The binder covers a surface of helices, strand and loops on a polymerase nucleotidyl transferase domain-containing protein from Planctomycetota, where nonpolar side chains lie alongside charged ones. It is a 68-residue minibinder that meets this surface with helix 2, helix 3 and the loop between them.

Target sequence: MALVCRDAIRAKYPTARIVLYGSYARGQAGPESDLDLLVLLDEDVTPEKKRIIRDMLYDIGLAEDFVISVIIRSVEKWNSPISQAMLLYRIIQQEGIQVA

Starting binder sequence: HLTDAEKVRLYFRQPDAIERARDSEPPSTLIAALLRINAAAAQLPVDDGVTRLAARISDMVSDYEALQ

Predicted structure:
Amino acid sequence: MALVCRDAIRAKYPTARIVLYGSYARGQAGPESDLDLLVLLDEDVTPEKKRIIRDMLYDIGLAEDFVISVIIRSVEKWNSPISQAMLLYRIIQQEGIQVA
Amino acid sequence: HLTDAEKVRLYFRQPDAIERARDSEPPSTLIAALLRINAAAAQLPVDDGVTRLAARISDMVSDYEALQ
């Protein structure tokens, strides 16, 4: 499932990095677990880009009967001091799996 | 005024709780509250609930920064 999402996003954003986190990354996913993805773009993240990516992932989730939860950030903002203070940053640093 | 324990319980059970608190405080104060809740959640064992809360806090902080 994560590979399908990666390929769809990279069709429009070829350098995008996709990181799996949460229960799927921990190997603890159950039938109702969300697929949790962090998407890092090498460009500024605008509301339009967020909508494009969210629409792609919504369509994939509907077709595959998955709930996909996505966070979309630029690489620059993901590495900012305020982002690094977030618990989410630590969780992903510790358990995140980059989808090649 | 909520205790840290009450804040954590509220946000685990009600994902819109931060949004409801927004109407009673200025945006800079709400960012500070979100960071305090983030720090409190960081003391819990990581599971699906804590992960979801961490993601919502991160989104809300990002949304408030964009509005400033």

All structures and effects on binding here are computed predictions, not measurements. Each mutant is made from, and compared with, the baseline, meaning the best design so far. Edited positions always belong to the binder.

What does S to A at position 58, in helix 3, do? Predicted affinity is about the same, and the baseline stays. Alanine gives up the side-chain hydrogen bond to target R73 but keeps the backbone one, along with the packing against target L88. The serine hydroxyl seems to add little.

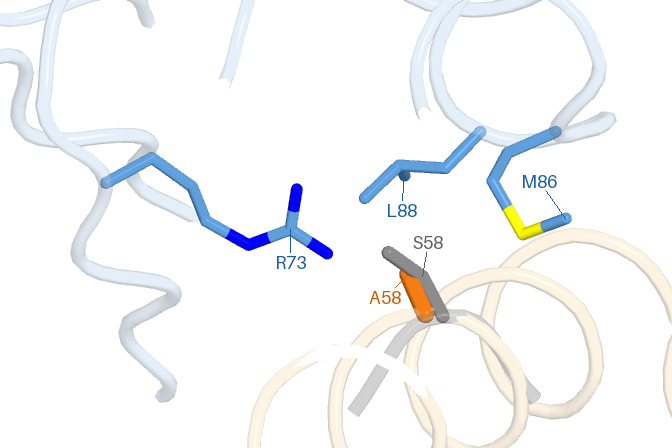
S to A at position 58, with the old side chain in gray, the new one in orange, and target R73, M86 and L88 in blue. Only one of the repeated predictions is pictured each time, with dashes for its possible hydrogen bonds; the text goes by what most predictions agree on, which may be fewer bonds.

How does a mutant fare with R to H at position 52, A to K at position 54 and S to T at position 62? It ranks far lower, with no reliable pose. In the baseline, binder R52 forms salt bridges with target D34 and D36, and binder A54 sits against target L87 and L88. Histidine may lose the charge pairing and lysine may crowd the leucines, but these helix 3 edits cannot be separated.

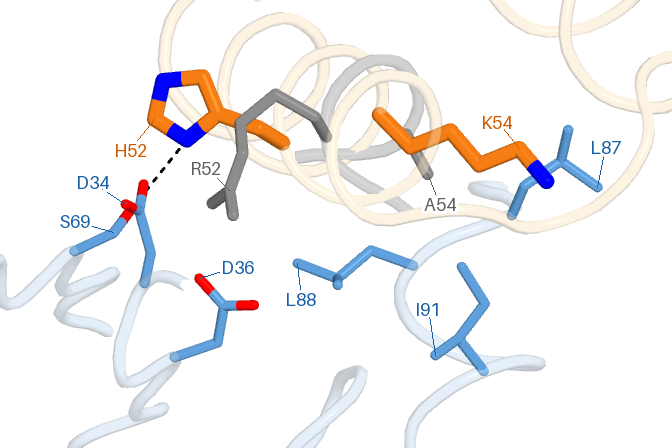
R to H at position 52 and A to K at position 54, with target D34, D36, L87 and L88.

What follows from V to W at position 46 with D to Y at position 48? Predicted binding is weaker, and the binder's placement becomes uncertain. Its loop residue V46 normally touches target I91, while its D48 pairs with target R26. Added bulk, the lost negative charge or both could be responsible.

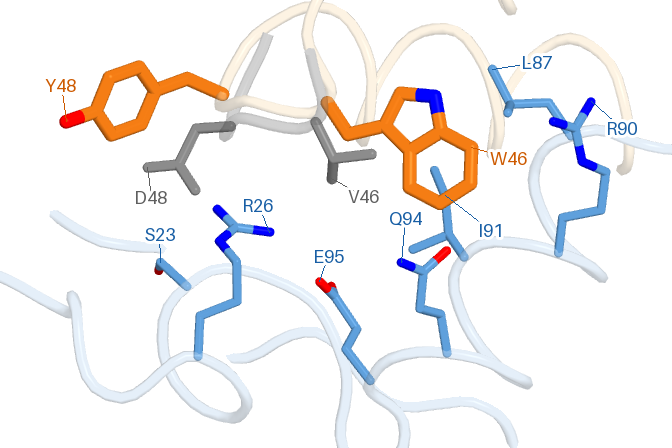
V to W at position 46 and D to Y at position 48, near target R26 and I91.

What about N to L at position 38, A to I at position 42 and D to Y at position 47? Predicted affinity falls sharply, and no dependable pose emerges. Binder N38, in helix 2, hydrogen bonds to the target backbone at A85 and L87, which a leucine side chain cannot do. The other two positions only graze the target, though larger residues there could also interfere.

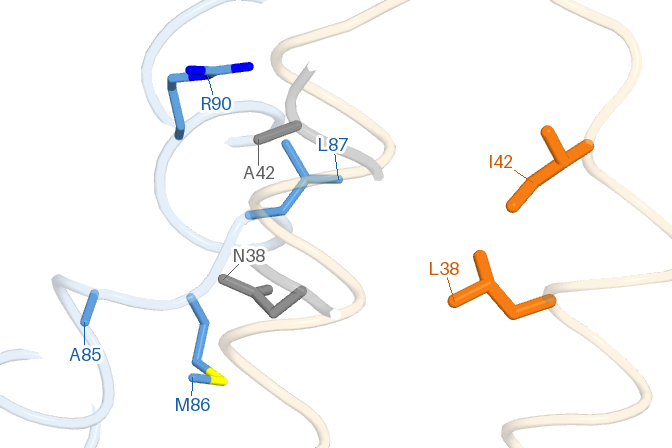
N to L at position 38 and A to I at position 42, overlaid on the baseline pose beside target A85, M86, L87 and R90.

Where does N to W at position 38 with R to K at position 52 leave the design? It scores far below the baseline and cannot be placed with confidence. Tryptophan replaces a compact amide with a bulky ring. Lysine keeps its charge but may not reproduce arginine's contacts with target D34, D36 and S69. Either edit could account for the drop.

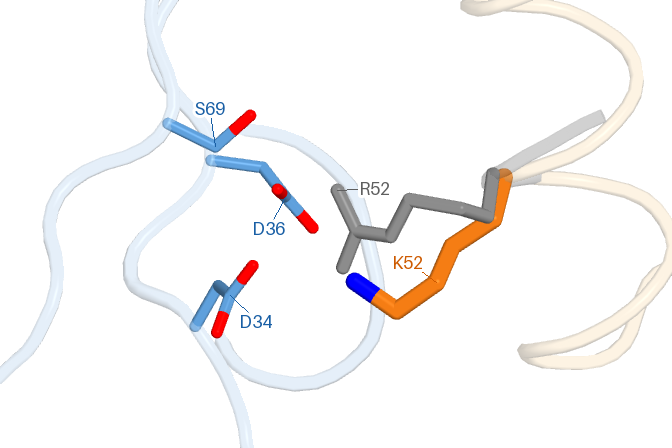
R to K at position 52, with target D34, D36 and S69.

How do D to Q at position 47 and S to Q at position 58 affect binding? The pair is expected to reduce affinity. Binder Q58 trades its hydrogen bonds with target R73 for one with target S83. Other contacts appear, including packing against target I71, but binder D59 loses its salt bridge to target R73 and binder T51 its hydrogen bond to target R26. The longer side chain may shift helix 3 unfavorably.

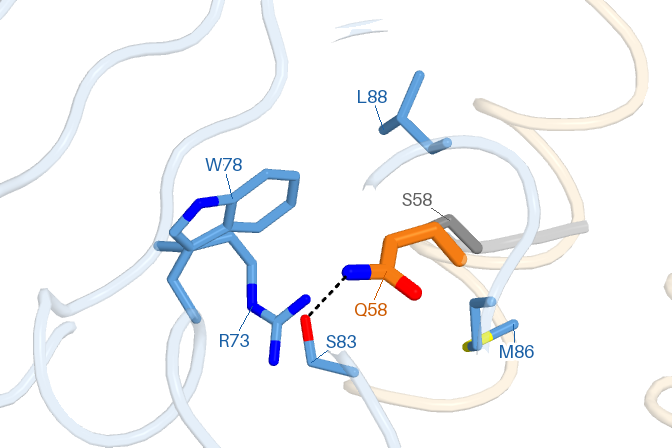
S to Q at position 58, among target R73, S83, M86 and L88.

What happens with S to D at position 62? Predicted affinity rises, and this mutant becomes the baseline. Serine only brushes target R73, whereas aspartate forms salt bridges with target K50, R73 and K77. A negative charge on this turn of helix 3 appears to suit that basic cluster. Binder E65 also gains a salt bridge to target K77, and binder A55 now meets target I71.

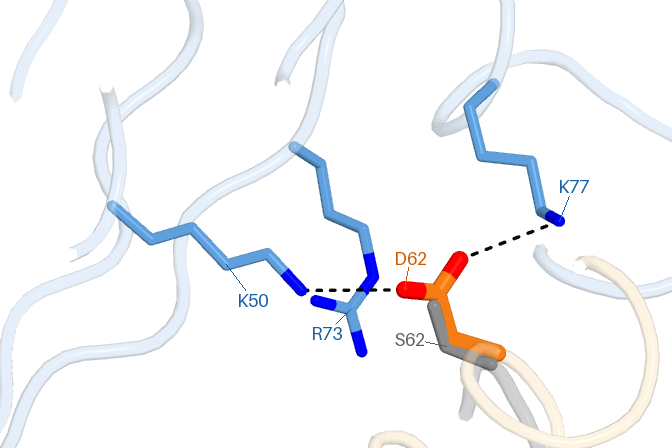
S to D at position 62, with target K50, R73 and K77.

What comes of D to S at position 47, D to S at position 59 and E to D at position 65? The mutant ranks lower. Binder D65 still pairs with target K77, but position 59 loses its salt bridge to target R73, and packing against target I82 and I91 is lost at binder positions 65 and 46. Any of these losses may contribute.

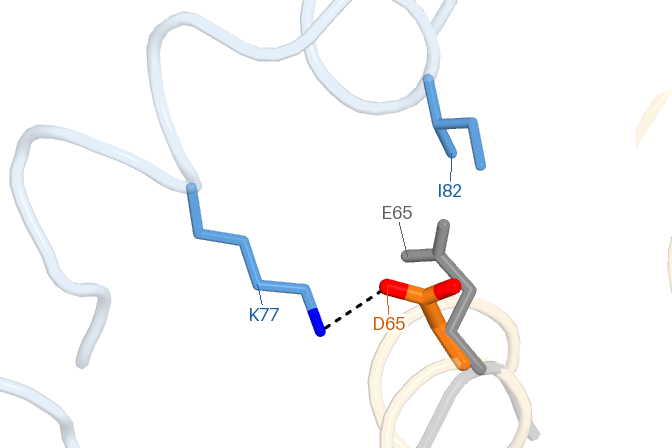
E to D at position 65, beside target K77 and I82.

What does N to L at position 38 do by itself? Predicted binding is far weaker, with no trustworthy pose, so this edit is damaging even without its earlier partners. Leucine is close to asparagine in size and might seem suited to target M86 and L87, but the exposed target backbone there probably needs a polar partner.

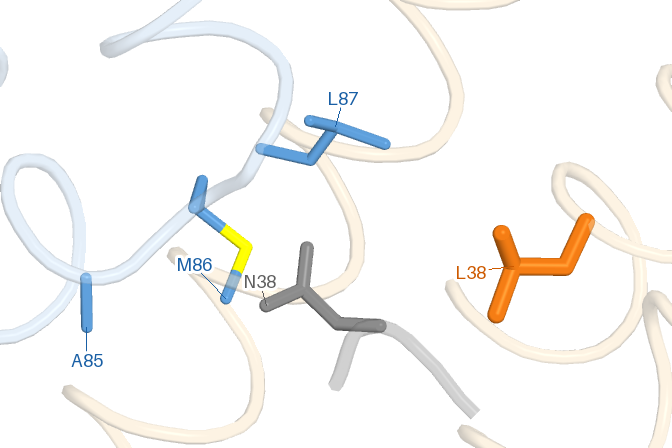
N to L at position 38, overlaid on the baseline pose with target A85, M86 and L87.

How does the design respond to D to I at position 47, V to L at position 50 and V to W at position 61? Predicted affinity falls steeply, and the pose is unresolved. Of the original residues, only binder V61 makes firm contact, against target M86. Tryptophan may be too large there, although this mutant does not isolate it.

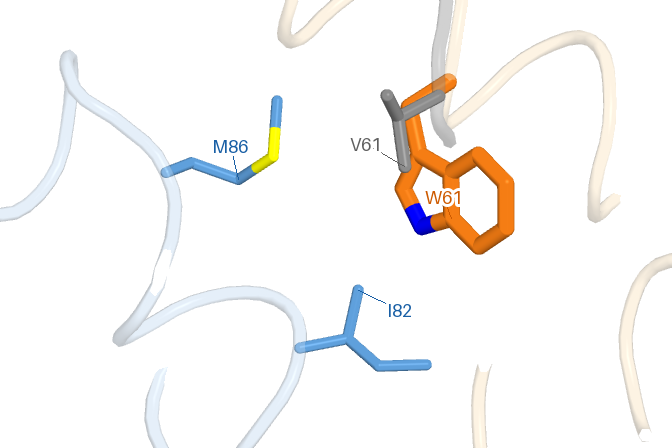
V to W at position 61, near target I82 and M86.

What is the effect of V to I at position 46 with E to N at position 65? The mutant scores below the baseline. Isoleucine keeps the contact with target I91, while the shorter, neutral asparagine loses the salt bridge to target K77 and scarcely reaches target I82. That loss is the likelier cause, and a new salt bridge from binder D63 to target K50 apparently does not offset it.

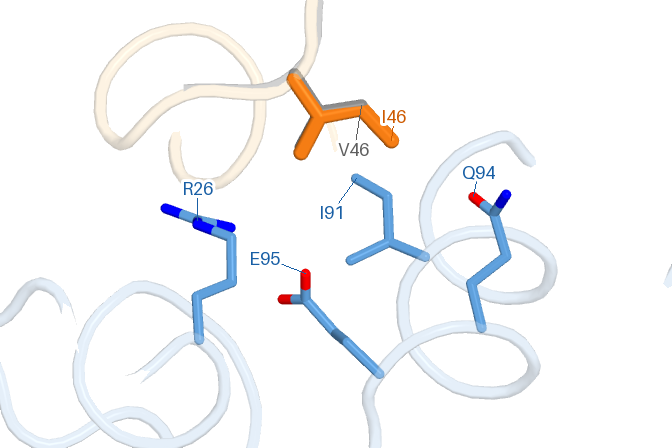
V to I at position 46, with target R26, I91, Q94 and E95.

What if the edits are L to I at position 35, D to A at position 47 and E to K at position 65? They are expected to reduce affinity greatly, and the binder has no clear placement. Lysine would bring a positive charge toward target K77, suggesting repulsion. Isoleucine's different branching could also disturb the fit of binder position 35 against target M86.

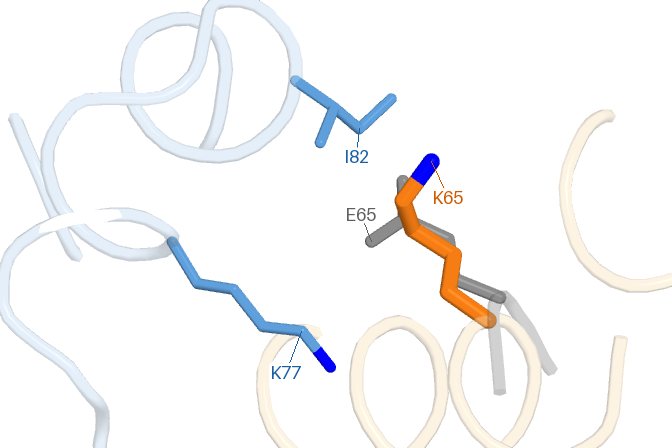
E to K at position 65, beside target K77 and I82.

How do T to I at position 51 and R to I at position 52 compare with the baseline? Predicted binding is weaker. Binder I51 rests against target Y21 and I91 but lacks threonine's hydrogen bond to target R26. Binder I52 gives up the salt bridge to target D34 and finds no lasting contact. The extra nonpolar packing seems not to repay these polar losses.

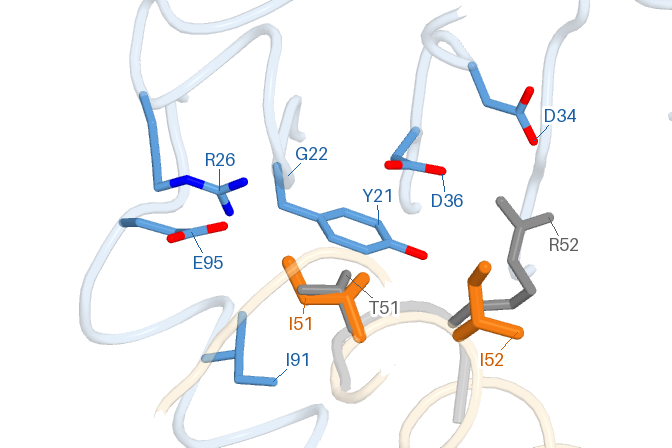
T to I at position 51 and R to I at position 52, with target Y21, R26, D34 and I91.

What does A to M at position 54 do? The mutant ranks far lower and yields no reliable pose. Alanine's methyl group lies against target L87 and L88. Methionine is also nonpolar, so the likely problem is lack of room, which fits the earlier mutant carrying lysine here.

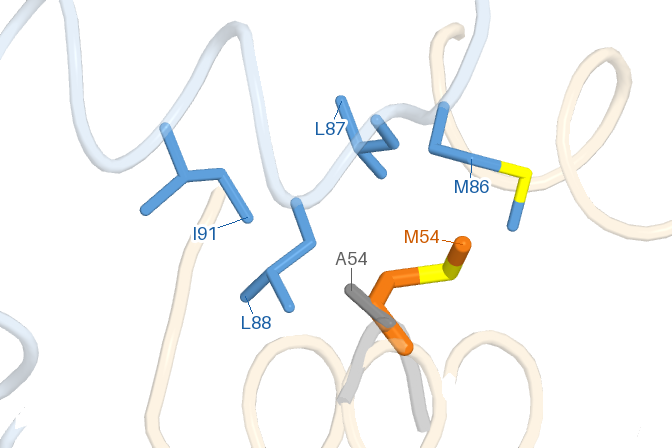
A to M at position 54, among target M86, L87, L88 and I91.

And D to N at position 62? Predicted affinity falls. Asparagine still lies against target R73, but the salt bridges to target K50, R73 and K77 disappear. Because the two side chains have nearly the same shape, the comparison points to charge as aspartate's advantage.

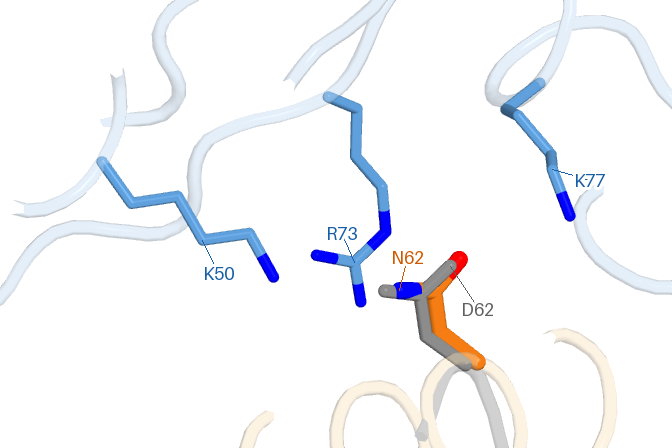
D to N at position 62, with target K50, R73 and K77.

What results from N to D at position 38, D to E at position 59 and E to Q at position 65? Predicted binding is stronger, and all three edits enter the baseline. The longer binder E59 pairs with target R54 as well as R73 and lies against target I71. Binder D38 keeps the hydrogen bond to the target backbone at L87, though not at A85, and binder Q65 touches target K77 without a salt bridge. Glutamate's reach is a plausible source of the gain, but it is not tested alone.

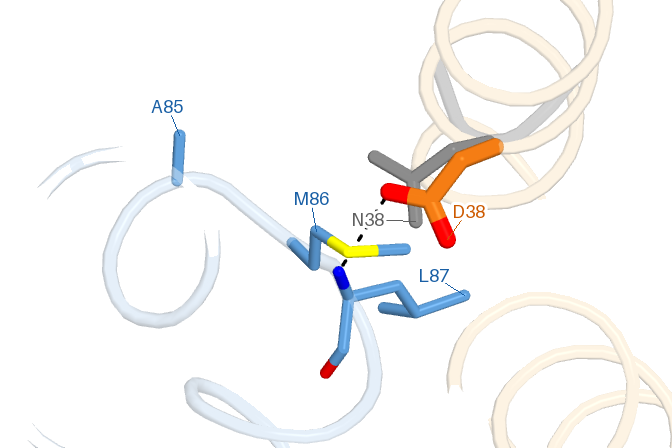
N to D at position 38, beside target A85, M86 and L87.

How does R to V at position 36 with D to N at position 47 fare? The mutant scores above the baseline and replaces it. Position 36, in helix 2, has no persistent target contact before or after, and loop position 47 still only skims target R26. The contacts do not explain this gain.

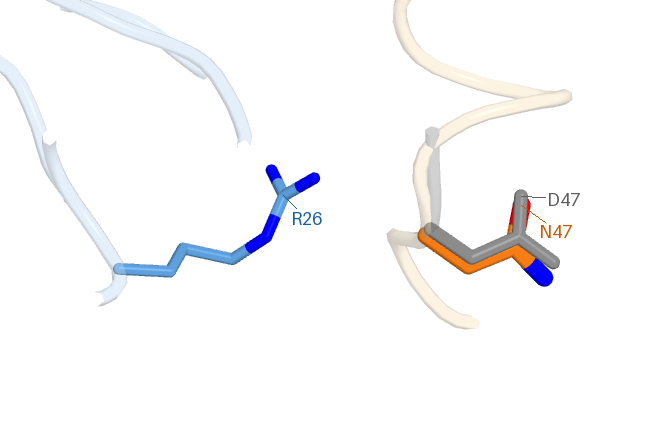
D to N at position 47, near target R26.

What do A to R at position 17 and D to N at position 38 change? The mutant ranks about level with the baseline, and neither edit is kept. Position 17, in helix 1, stays out of steady contact. Binder N38 regains the hydrogen bond to the backbone of target A85, and other contacts shift without clear benefit.

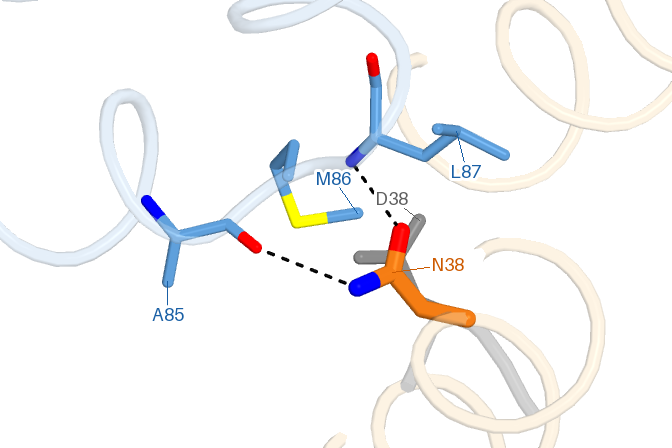
D to N at position 38, with target A85, M86 and L87.

What does D to N at position 38 do alone? Predicted affinity is essentially unchanged, so the baseline keeps D38. The hydrogen bond to target A85 returns and helix 3 gains packing against target I82 and M86, while helix 2 loses packing against target L87. Asparagine and aspartate appear to serve about equally well.

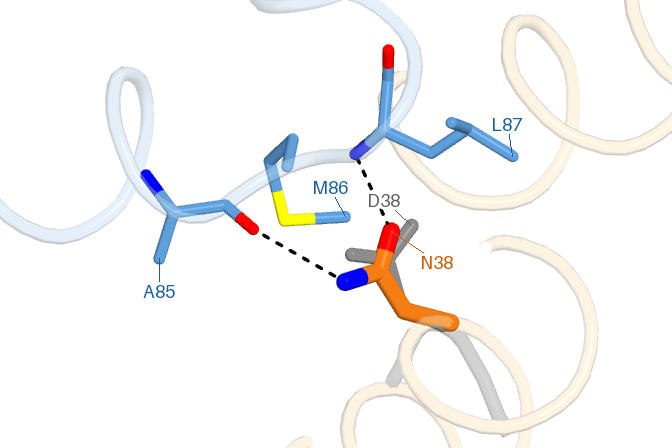
D to N at position 38 as a single edit, beside target A85, M86 and L87.

The best design overall ranks far higher than the start. It carries R to V at position 36, N to D at position 38, D to N at position 47, D to E at position 59, S to D at position 62 and E to Q at position 65.

Final binder sequence: HLTDAEKVRLYFRQPDAIERARDSEPPSTLIAALLVIDAAAAQLPVNDGVTRLAARISEMVDDYQALQ

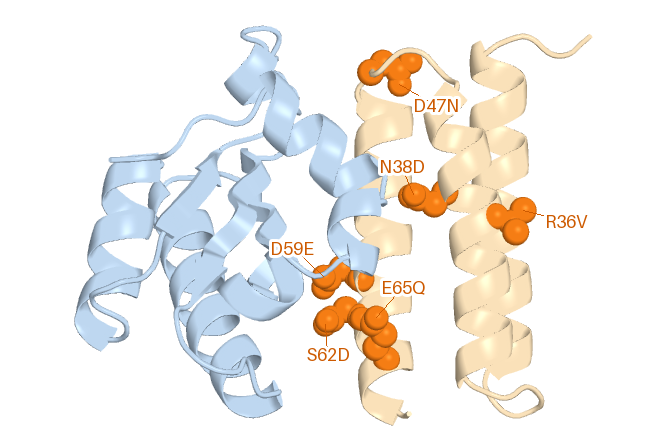
The whole final complex, with the target in pale blue, the binder in pale orange and side chains that differ from the start as orange spheres.

The predictions favor a binder whose helix 3 presents acidic side chains to target K50, R54, R73 and K77. Binder D62 has the clearest support, while E59 is supported as part of a group. Earlier in that helix, binder D48 and T51 hold target R26, and mutants replacing them rank lower. So do those replacing binder R52, although none of these positions is edited alone.

Against the target's nonpolar M86, L87, L88 and I91, the predictions favor modestly sized side chains: binder L35, A42, V46, V61 and especially the small A54. Position 58 accepts serine or alanine, and position 38 suits asparagine or aspartate, which can hydrogen bond to the target backbone. The clearest things to avoid are leucine at position 38, bulk at position 54 and loss of charge at position 62. Combined edits also argue, less directly, against tryptophan at positions 38, 46 or 61 and lysine at position 65.